The target was a rubredoxin-like domain-containing protein.

Target sequence: MAQANRYICGSCGKAIVAWSDGNPYYIDNAGKKQYAHHPDHEKLDMCIGNDGEHMCLKCGAEFMVDSRTPIKACPKCAAREIADTCDLEGKRCPSCKSGVFECDTDYFCIS

Starting binder sequence: NGKRFIDASIPEKIRILEGMYDYQERQIRYRKRKYGPDVKTIALDYYQRNQREALKLIELLKRRQ

Computed backbone of the complex, before any changes:
Amino acid sequence: MAQANRYICGSCGKAIVAWSDGNPYYIDNAGKKQYAHHPDHEKLDMCIGNDGEHMCLKCGAEFMVDSRTPIKACPKCAAREIADTCDLEGKRCPSCKSGVFECDTDYFCIS
Amino acid sequence: NGKRFIDASIPEKIRILEGMYDYQERQIRYRKRKYGPDVKTIALDYYQRNQREALKLIELLKRRQ
């Protein structure tokens, strides 16, 4: 059972919702990537990778990073300052470049 | 559910999240028992990620009381 944490820039109010489970995936019989989530225990046990949601801390681009082929730089601007969206606490906001992300302890969502 | 969580007291929020933490722990222990303590799978990682985020929020709530 996954939960979402919400990160909000204390200065400009930019908000990111980050799901704890990422995007686990398996490859089906046709060779296609398929995402699996709880409570589908059978498909979850078939998974071979996870596409983690990331943000570029320089330009603000949002993109997935495949756990099987990790990248070191933002695919949009080549900056190396990229972060998993679950790790945004205390990170400088790329939108306003002034505030930092803080976890909203009143936000709670499960799947 | 977000509406009900926002209305809960901090101790109640912590109890809800400790239930989440304990569920993930049971799933982690089951998979370690079934596949061995050193086997890494995406399913094991799934529950470990969920547990880590629940604990993170518990710790933040304890500090903001």

All structures and binding changes described here were predicted by a computational model, not measured.

## Mutant 1: Leu57Gln

Leu57, in the binder's second helix, rested against target Thr105. Carrying Leu57Gln, the binder was predicted to bind about as well as the starting design, which remained the baseline. The glutamine only grazed Thr105 and nearby target residues, while binder Lys34 and Arg64 gained salt bridges that may have offset the looser packing.

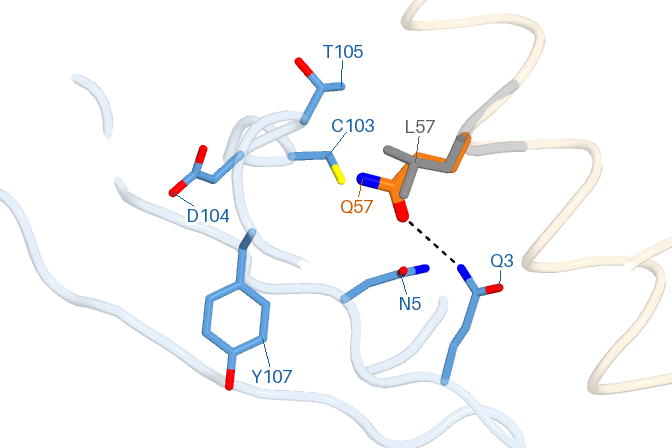
Leu57Gln, with the old side chain gray, the new one orange, and target residues including Gln3, Asn5 and Thr105 blue. Throughout, dashed lines are the polar contacts of just the one model drawn; the text goes by what most predictions agree on, which may be fewer bonds.

## Mutant 2: Lys13Arg, Leu17Ala, Glu53Asp

In the binder's first helix, Lys13 formed a salt bridge with target Asp106, and Leu17 touched target Phe108. In the second, Glu53 contacted target Gln3, Asn5, Ser20 and Cys86. The prediction for the three mutations: a worse binder, not kept. Arg13 added a hydrogen bond to the target's Thr105 backbone, but Ala17 lost Phe108 and Asp53 held only Ser20. Either shortening could have contributed.

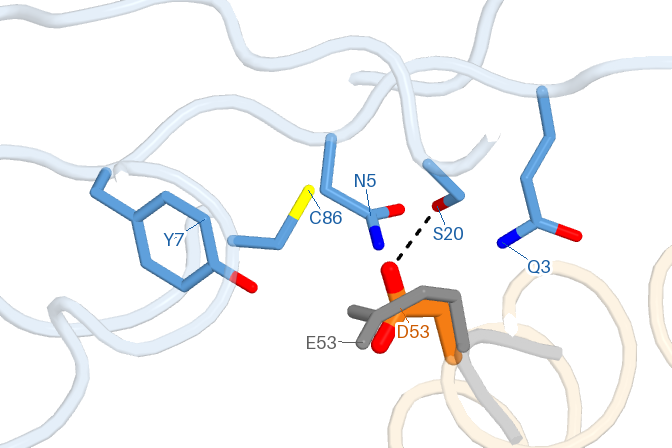
Glu53Asp with target Gln3, Asn5, Tyr7, Ser20 and Cys86.

## Mutant 3: Lys13Arg

Binder Lys13, the partner of target Asp106, was next changed alone. With Lys13Arg, the complex was expected to form more readily, and this became the baseline. In place of the salt bridge, arginine hydrogen-bonded to the target backbone at Thr105 and Asp106 and lay against Phe108. Its broad guanidinium group probably suited this loop by reaching several oxygens at once.

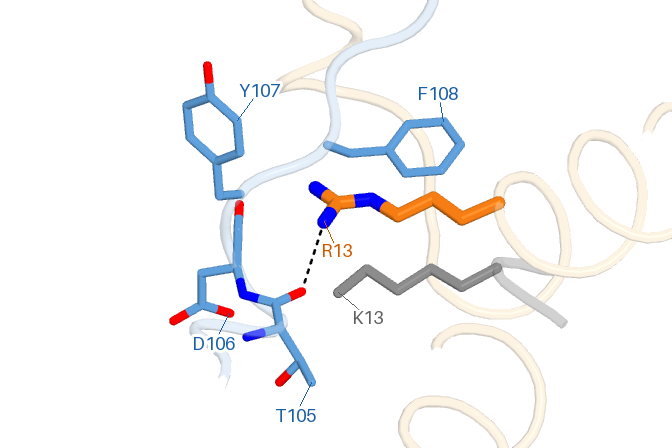
Lys13Arg with target Thr105, Asp106, Tyr107 and Phe108.

## Mutant 4: Leu17Val

Binder Leu17 sat against target Phe108. Carrying Leu17Val, the binder was predicted to be much like the baseline, so leucine stayed. Valine still reached the ring, suggesting that a smaller hydrophobic side chain sufficed.

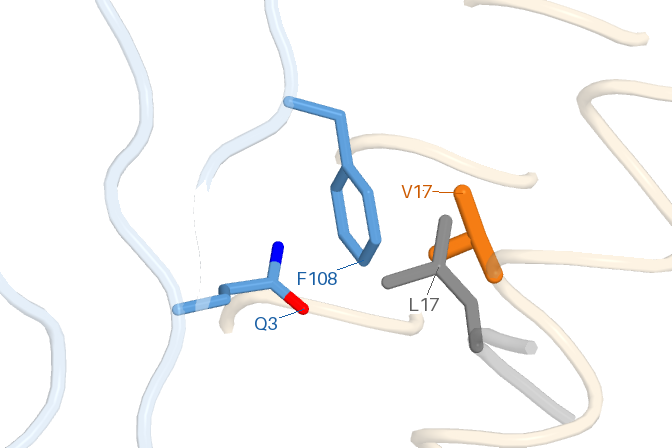
Leu17Val with target Gln3 and Phe108.

## Mutant 5: Leu61Asn

Leu61, late in the binder's second helix, lightly touched target Thr105. Leu61Asn gave a worse predicted binder and was dropped. Asparagine hydrogen-bonded to the Thr105 backbone, but binder Arg13 lost target Phe108, and contacts with the target's first two residues fell away. The new bond may not have repaid those losses, and asparagine also suits helices less well than leucine.

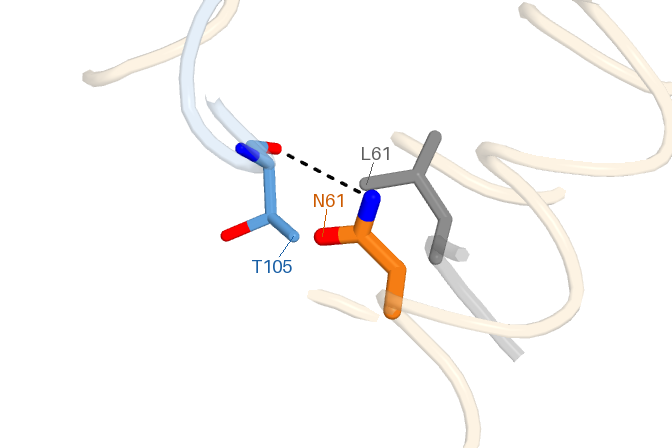
Leu61Asn with target Thr105.

## Mutant 6: Asp45Ala, Asn50Leu, Glu53Asp

Along the second helix, binder Asp45 grazed target Asn50, and binder Asn50 contacted target Ala2, Ser20 and Asp21. Binder Glu53 bonded to target Gln3 and Asn5 but lay near the like-charged Asp87. With all three mutations, the complex was expected to form more readily, making this the baseline.

Ala45 made no lasting contact. Leu50 nestled against target Gln3, Ser20 and Asp21, while Asp53 hydrogen-bonded to target Ser20 and, through its backbone, Asn5. Better packing and less repulsion from an acidic surface were plausible reasons, though this mutant could not separate them.

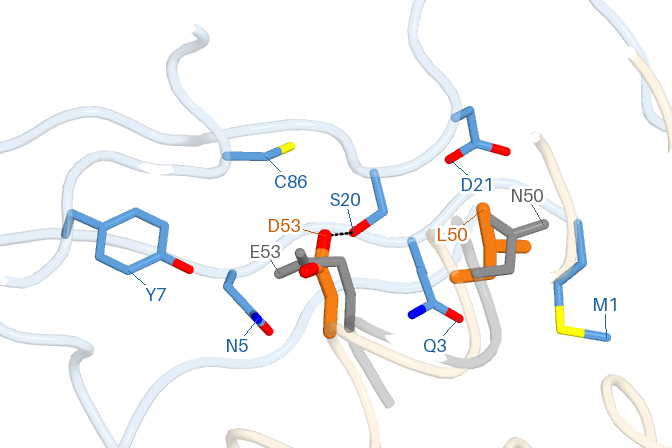
Asn50Leu and Glu53Asp with target residues including Gln3, Asn5, Ser20 and Asp21.

## Mutant 7: Ala43Val, Arg49Glu, Leu57Lys

In the binder's second helix, Ala43 touched target Leu44 and Asp45, Arg49 formed a salt bridge with target Asp84, and Leu57 met target Thr105 and Phe108. Carrying these mutations, the binder was predicted to be weaker than the baseline and was set aside. It shifted on the target: Val43 lost Leu44, Glu49 lost the bridge, and Lys57 bonded to target Gln3 and Asn5 instead. Reversing the charge near Asp84 was one likely cost.

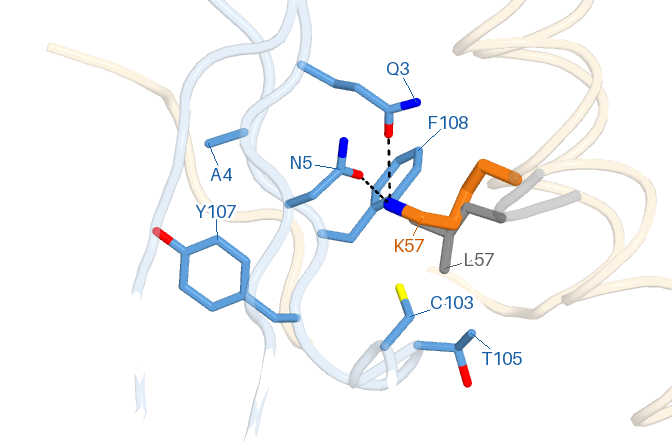
Leu57Lys with target residues including Gln3, Asn5, Thr105 and Phe108.

## Mutant 8: Ile6Lys

Ile6, in the binder's opening loop, leaned on target Asp106. Ile6Lys brought essentially no change in predicted binding and was not kept. Lysine touched the same aspartate without forming a salt bridge, perhaps explaining why its charge added nothing.

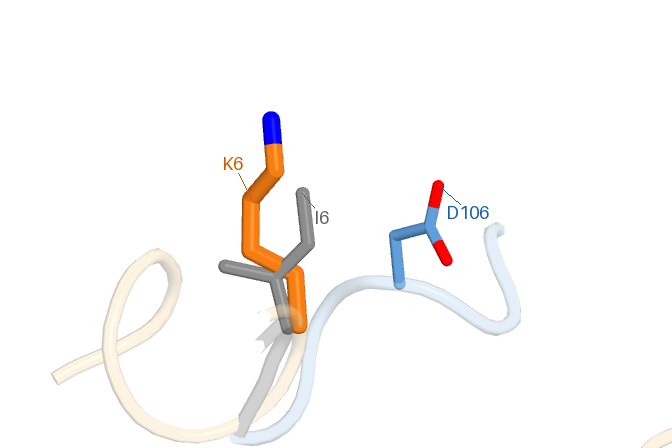
Ile6Lys with target Asp106.

## Mutant 9: Tyr23Thr

Tyr23, in the binder's first helix, hydrogen-bonded to target His41. After Tyr23Thr, the complex was expected to form about as readily, and the baseline stood. Threonine had no consistent contact with the target, so that bond appeared dispensable.

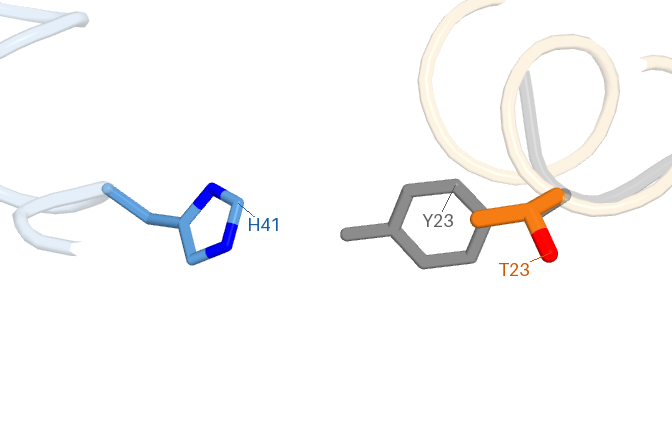
Tyr23Thr with target His41.

## Mutant 10: Arg13Leu

In the baseline, binder Arg13 bonded to the target's Thr105 backbone and formed a salt bridge with Asp106. Carrying Arg13Leu, the binder was predicted to be weaker, so arginine stayed. Leucine touched only target Phe108, and the binder's opening loop gained backbone bonds to target Phe108 and Ile110. These apparently could not replace arginine's polar contacts.

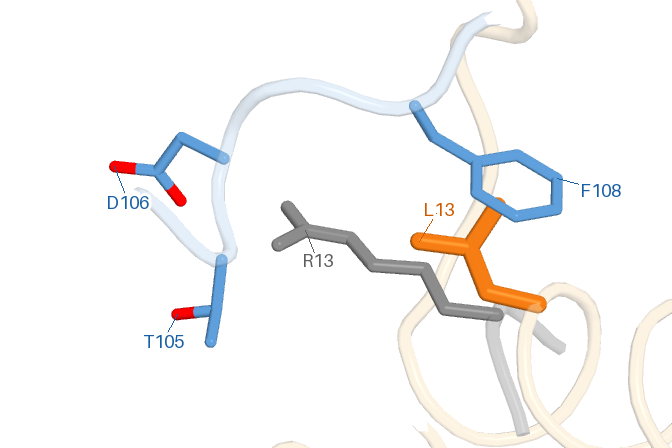
Arg13Leu with target Thr105, Asp106 and Phe108.

## Mutant 11: Leu50Asn

Binder Leu50 lay against target Gln3, Ser20 and Asp21. The prediction for restoring asparagine: a worse binder, not kept. Asparagine touched Gln3 and hydrogen-bonded to Ser20, but both it and binder Tyr46 lost interactions with Asp21. This single reversion supported a contribution from leucine itself, probably through nonpolar packing or helix stability.

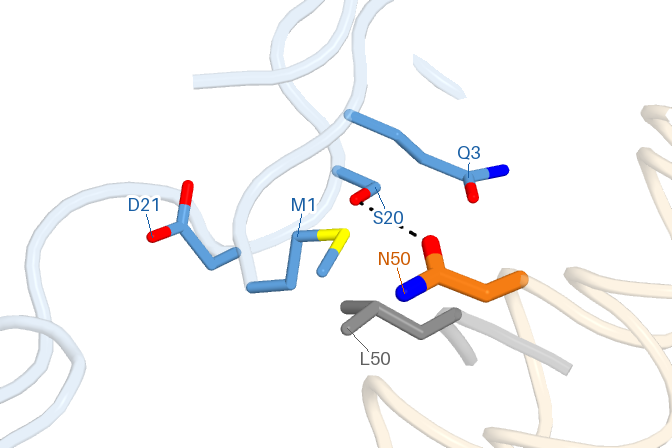
Leu50Asn with target Met1, Gln3, Ser20 and Asp21.

## Mutant 12: Gln27Leu

Gln27, in the binder's first helix, just brushed target His41. With Gln27Leu, the complex was expected to form less readily, and glutamine stayed. Leucine made fuller contact with His41, but hydrogen bonds from binder Gln24 to target Gln3 and from binder Tyr46 to target Asp21 disappeared. Those losses may have outweighed the local gain.

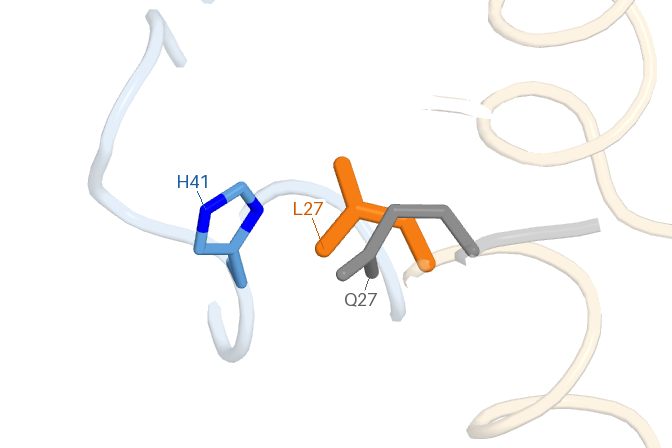
Gln27Leu with target His41.

## Mutant 13: Ile42Leu, Ala43Leu, Tyr46Trp

Early in the binder's second helix, Ile42 covered target Cys47 through Gly49, and Ala43 met target Leu44 and Asp45. Binder Tyr46 hydrogen-bonded to target Asp21 and touched Pro24 and Leu44. Carrying all three mutations, the binder was predicted to be far weaker than the baseline and was discarded.

Leu42 kept its partners, Leu43 held only Leu44, and Trp46 touched target Pro24 and Asn50 but lost Asp21 and Leu44. Extra bulk and the missing tyrosine hydroxyl were both possible causes.

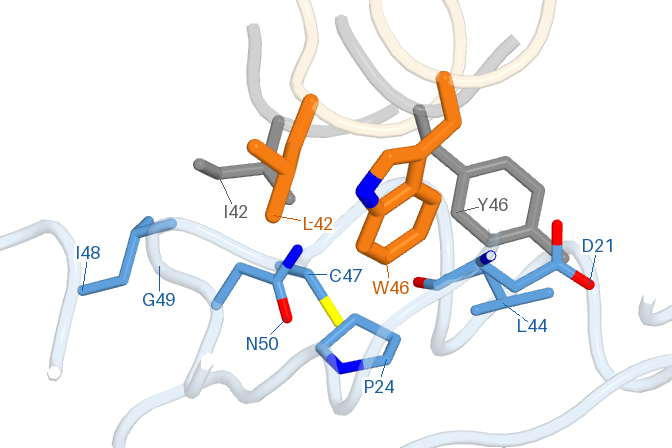
Tyr46Trp and Ile42Leu with target residues including Asp21, Pro24, Leu44 and Ile48.

## Mutant 14: Arg13Gln, Tyr46Arg, Tyr47Ile

Binder Arg13 held target Thr105 and Asp106. Binder Tyr46 and Tyr47 both touched target Leu44 and hydrogen-bonded to target Asp21 and His41, respectively. The three mutations gave a far worse predicted binder, which was dropped. It could not be placed reliably on the target, so its new contacts were unknown. Disturbing two separate patches together may have been too much.

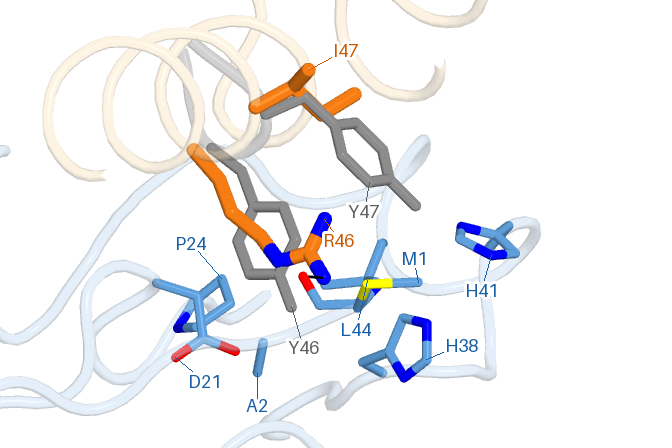
Tyr46Arg and Tyr47Ile with target residues including Asp21, Pro24, His41 and Leu44.

## Mutant 15: Asn1Gln, Phe5His, Leu50Asn

In the binder's opening loop, Asn1 had no stable partner, while Phe5 lay along target Asp106, Tyr107 and Phe108. Binder Leu50 met target Gln3, Ser20 and Asp21. With these mutations, the complex was expected to form less readily, and the baseline stood.

Gln1 grazed target His38, His5 touched target Tyr107 and Cys109, and binder Asn50 hydrogen-bonded to target Met1, Ser20 and Asp21. Leu50Asn had already been unfavorable alone, so the effect of the loop mutations remained unclear.

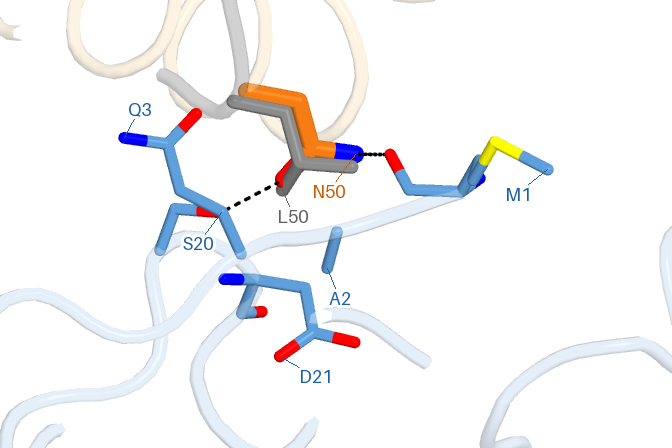
Leu50Asn with target Met1, Ala2, Gln3, Ser20 and Asp21.

## Mutant 16: Ile6Lys, Gln27His, Asp53Gln

Binder Ile6 touched target Asp106, Gln27 skimmed target His41, and Asp53 bonded to target Asn5 and Ser20. Carrying the three mutations, the binder was predicted to be weaker and was not kept. Lys6 added a backbone bond to Asp106, His27 had no regular partner, and Gln53 traded the aspartate's hydrogen bonds for one to target Tyr7. Binder Arg52 also lost its salt bridge to target Asp87. Since Ile6Lys alone had been neutral, the changes around position 53 were a plausible but unproven cause.

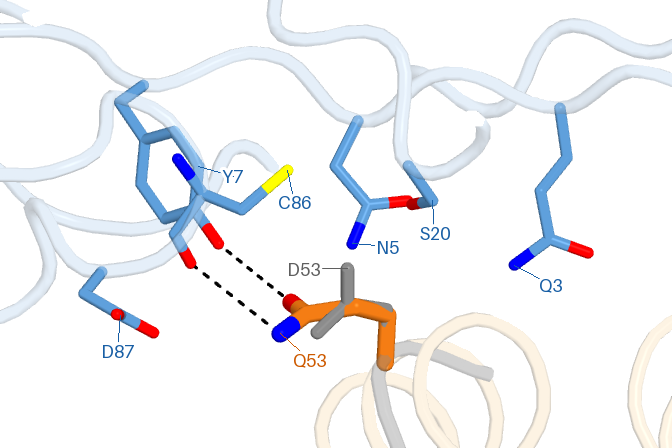
Asp53Gln with target residues including Asn5, Tyr7, Ser20 and Asp87.

## Mutant 17: Leu17Val, Met20Ala, Gln27His

In the binder's first helix, Leu17 touched target Phe108, Met20 spanned target Met1, Gln3, Phe108 and Ile110, and Gln27 brushed target His41. The prediction for this combination: a better binder, which became the baseline.

Val17 and Ala20 both touched Phe108, and His27 only grazed His41. Binder Ile16 regained Phe108, while binder Tyr23 and Tyr46 gained contacts with target Met1. Smaller side chains may have let their neighbors settle closer, but no single mutation could be credited.

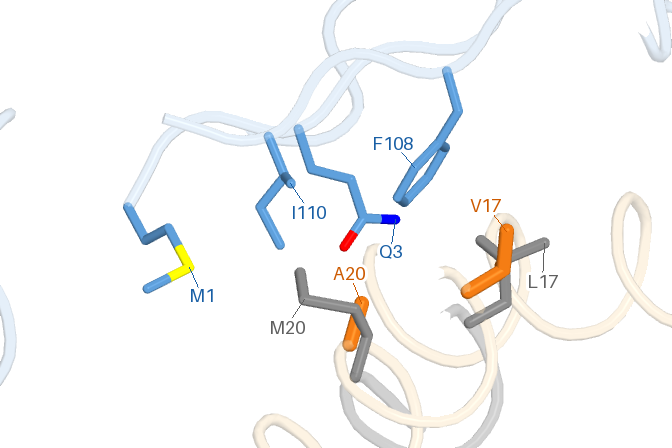
Met20Ala and Leu17Val with target Met1, Gln3, Phe108 and Ile110.

## What the predictions favored

Mutant 17 was the best design, predicted to bind far better than the start. It carried Lys13Arg, Leu17Val, Met20Ala, Gln27His, Asp45Ala, Asn50Leu and Glu53Asp.

Final binder sequence: NGKRFIDASIPERIRIVEGAYDYQERHIRYRKRKYGPDVKTIALAYYQRLQRDALKLIELLKRRQ

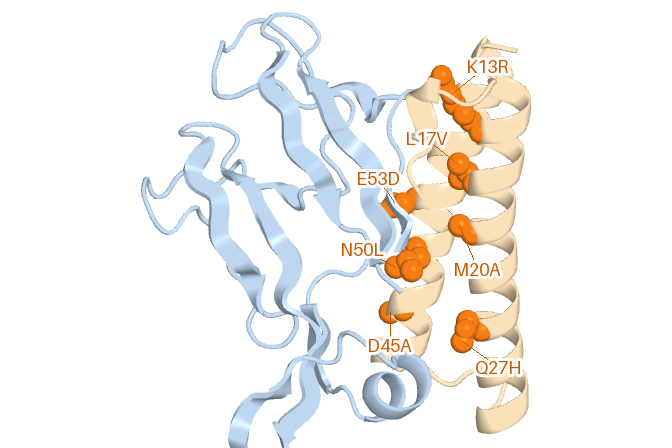
The final complex, with the target pale blue, the binder pale orange and side chains that differ from the start as orange spheres.

The clearest preferences, each tested alone, were arginine at binder position 13, facing target Thr105 and Asp106, and leucine at 50, against target Gln3, Ser20 and Asp21. Around target Phe108, the predictions favored a nonpolar cluster of binder Phe5, Ile16, Val17, Ala20 and Leu57, with no need for bulk at 17 or 20.

Evidence for the rest of the second helix came largely from combined mutations. The favored binder had Ile42 against target Cys47 through Gly49, and a small Ala43 with aromatic Tyr46 and Tyr47 around target Leu44. Its positive Arg49 and Arg52 paired with target Asp84 and Asp87, and its short Asp53 bonded to target Ser20.

Binder positions 6, 23 and 57 each tolerated a polar substitution. The predictions argued against leucine at 13 or 27 and asparagine at 50 or 61 and, less certainly, against negative charge at 49, added bulk at 43 or replacing Tyr46.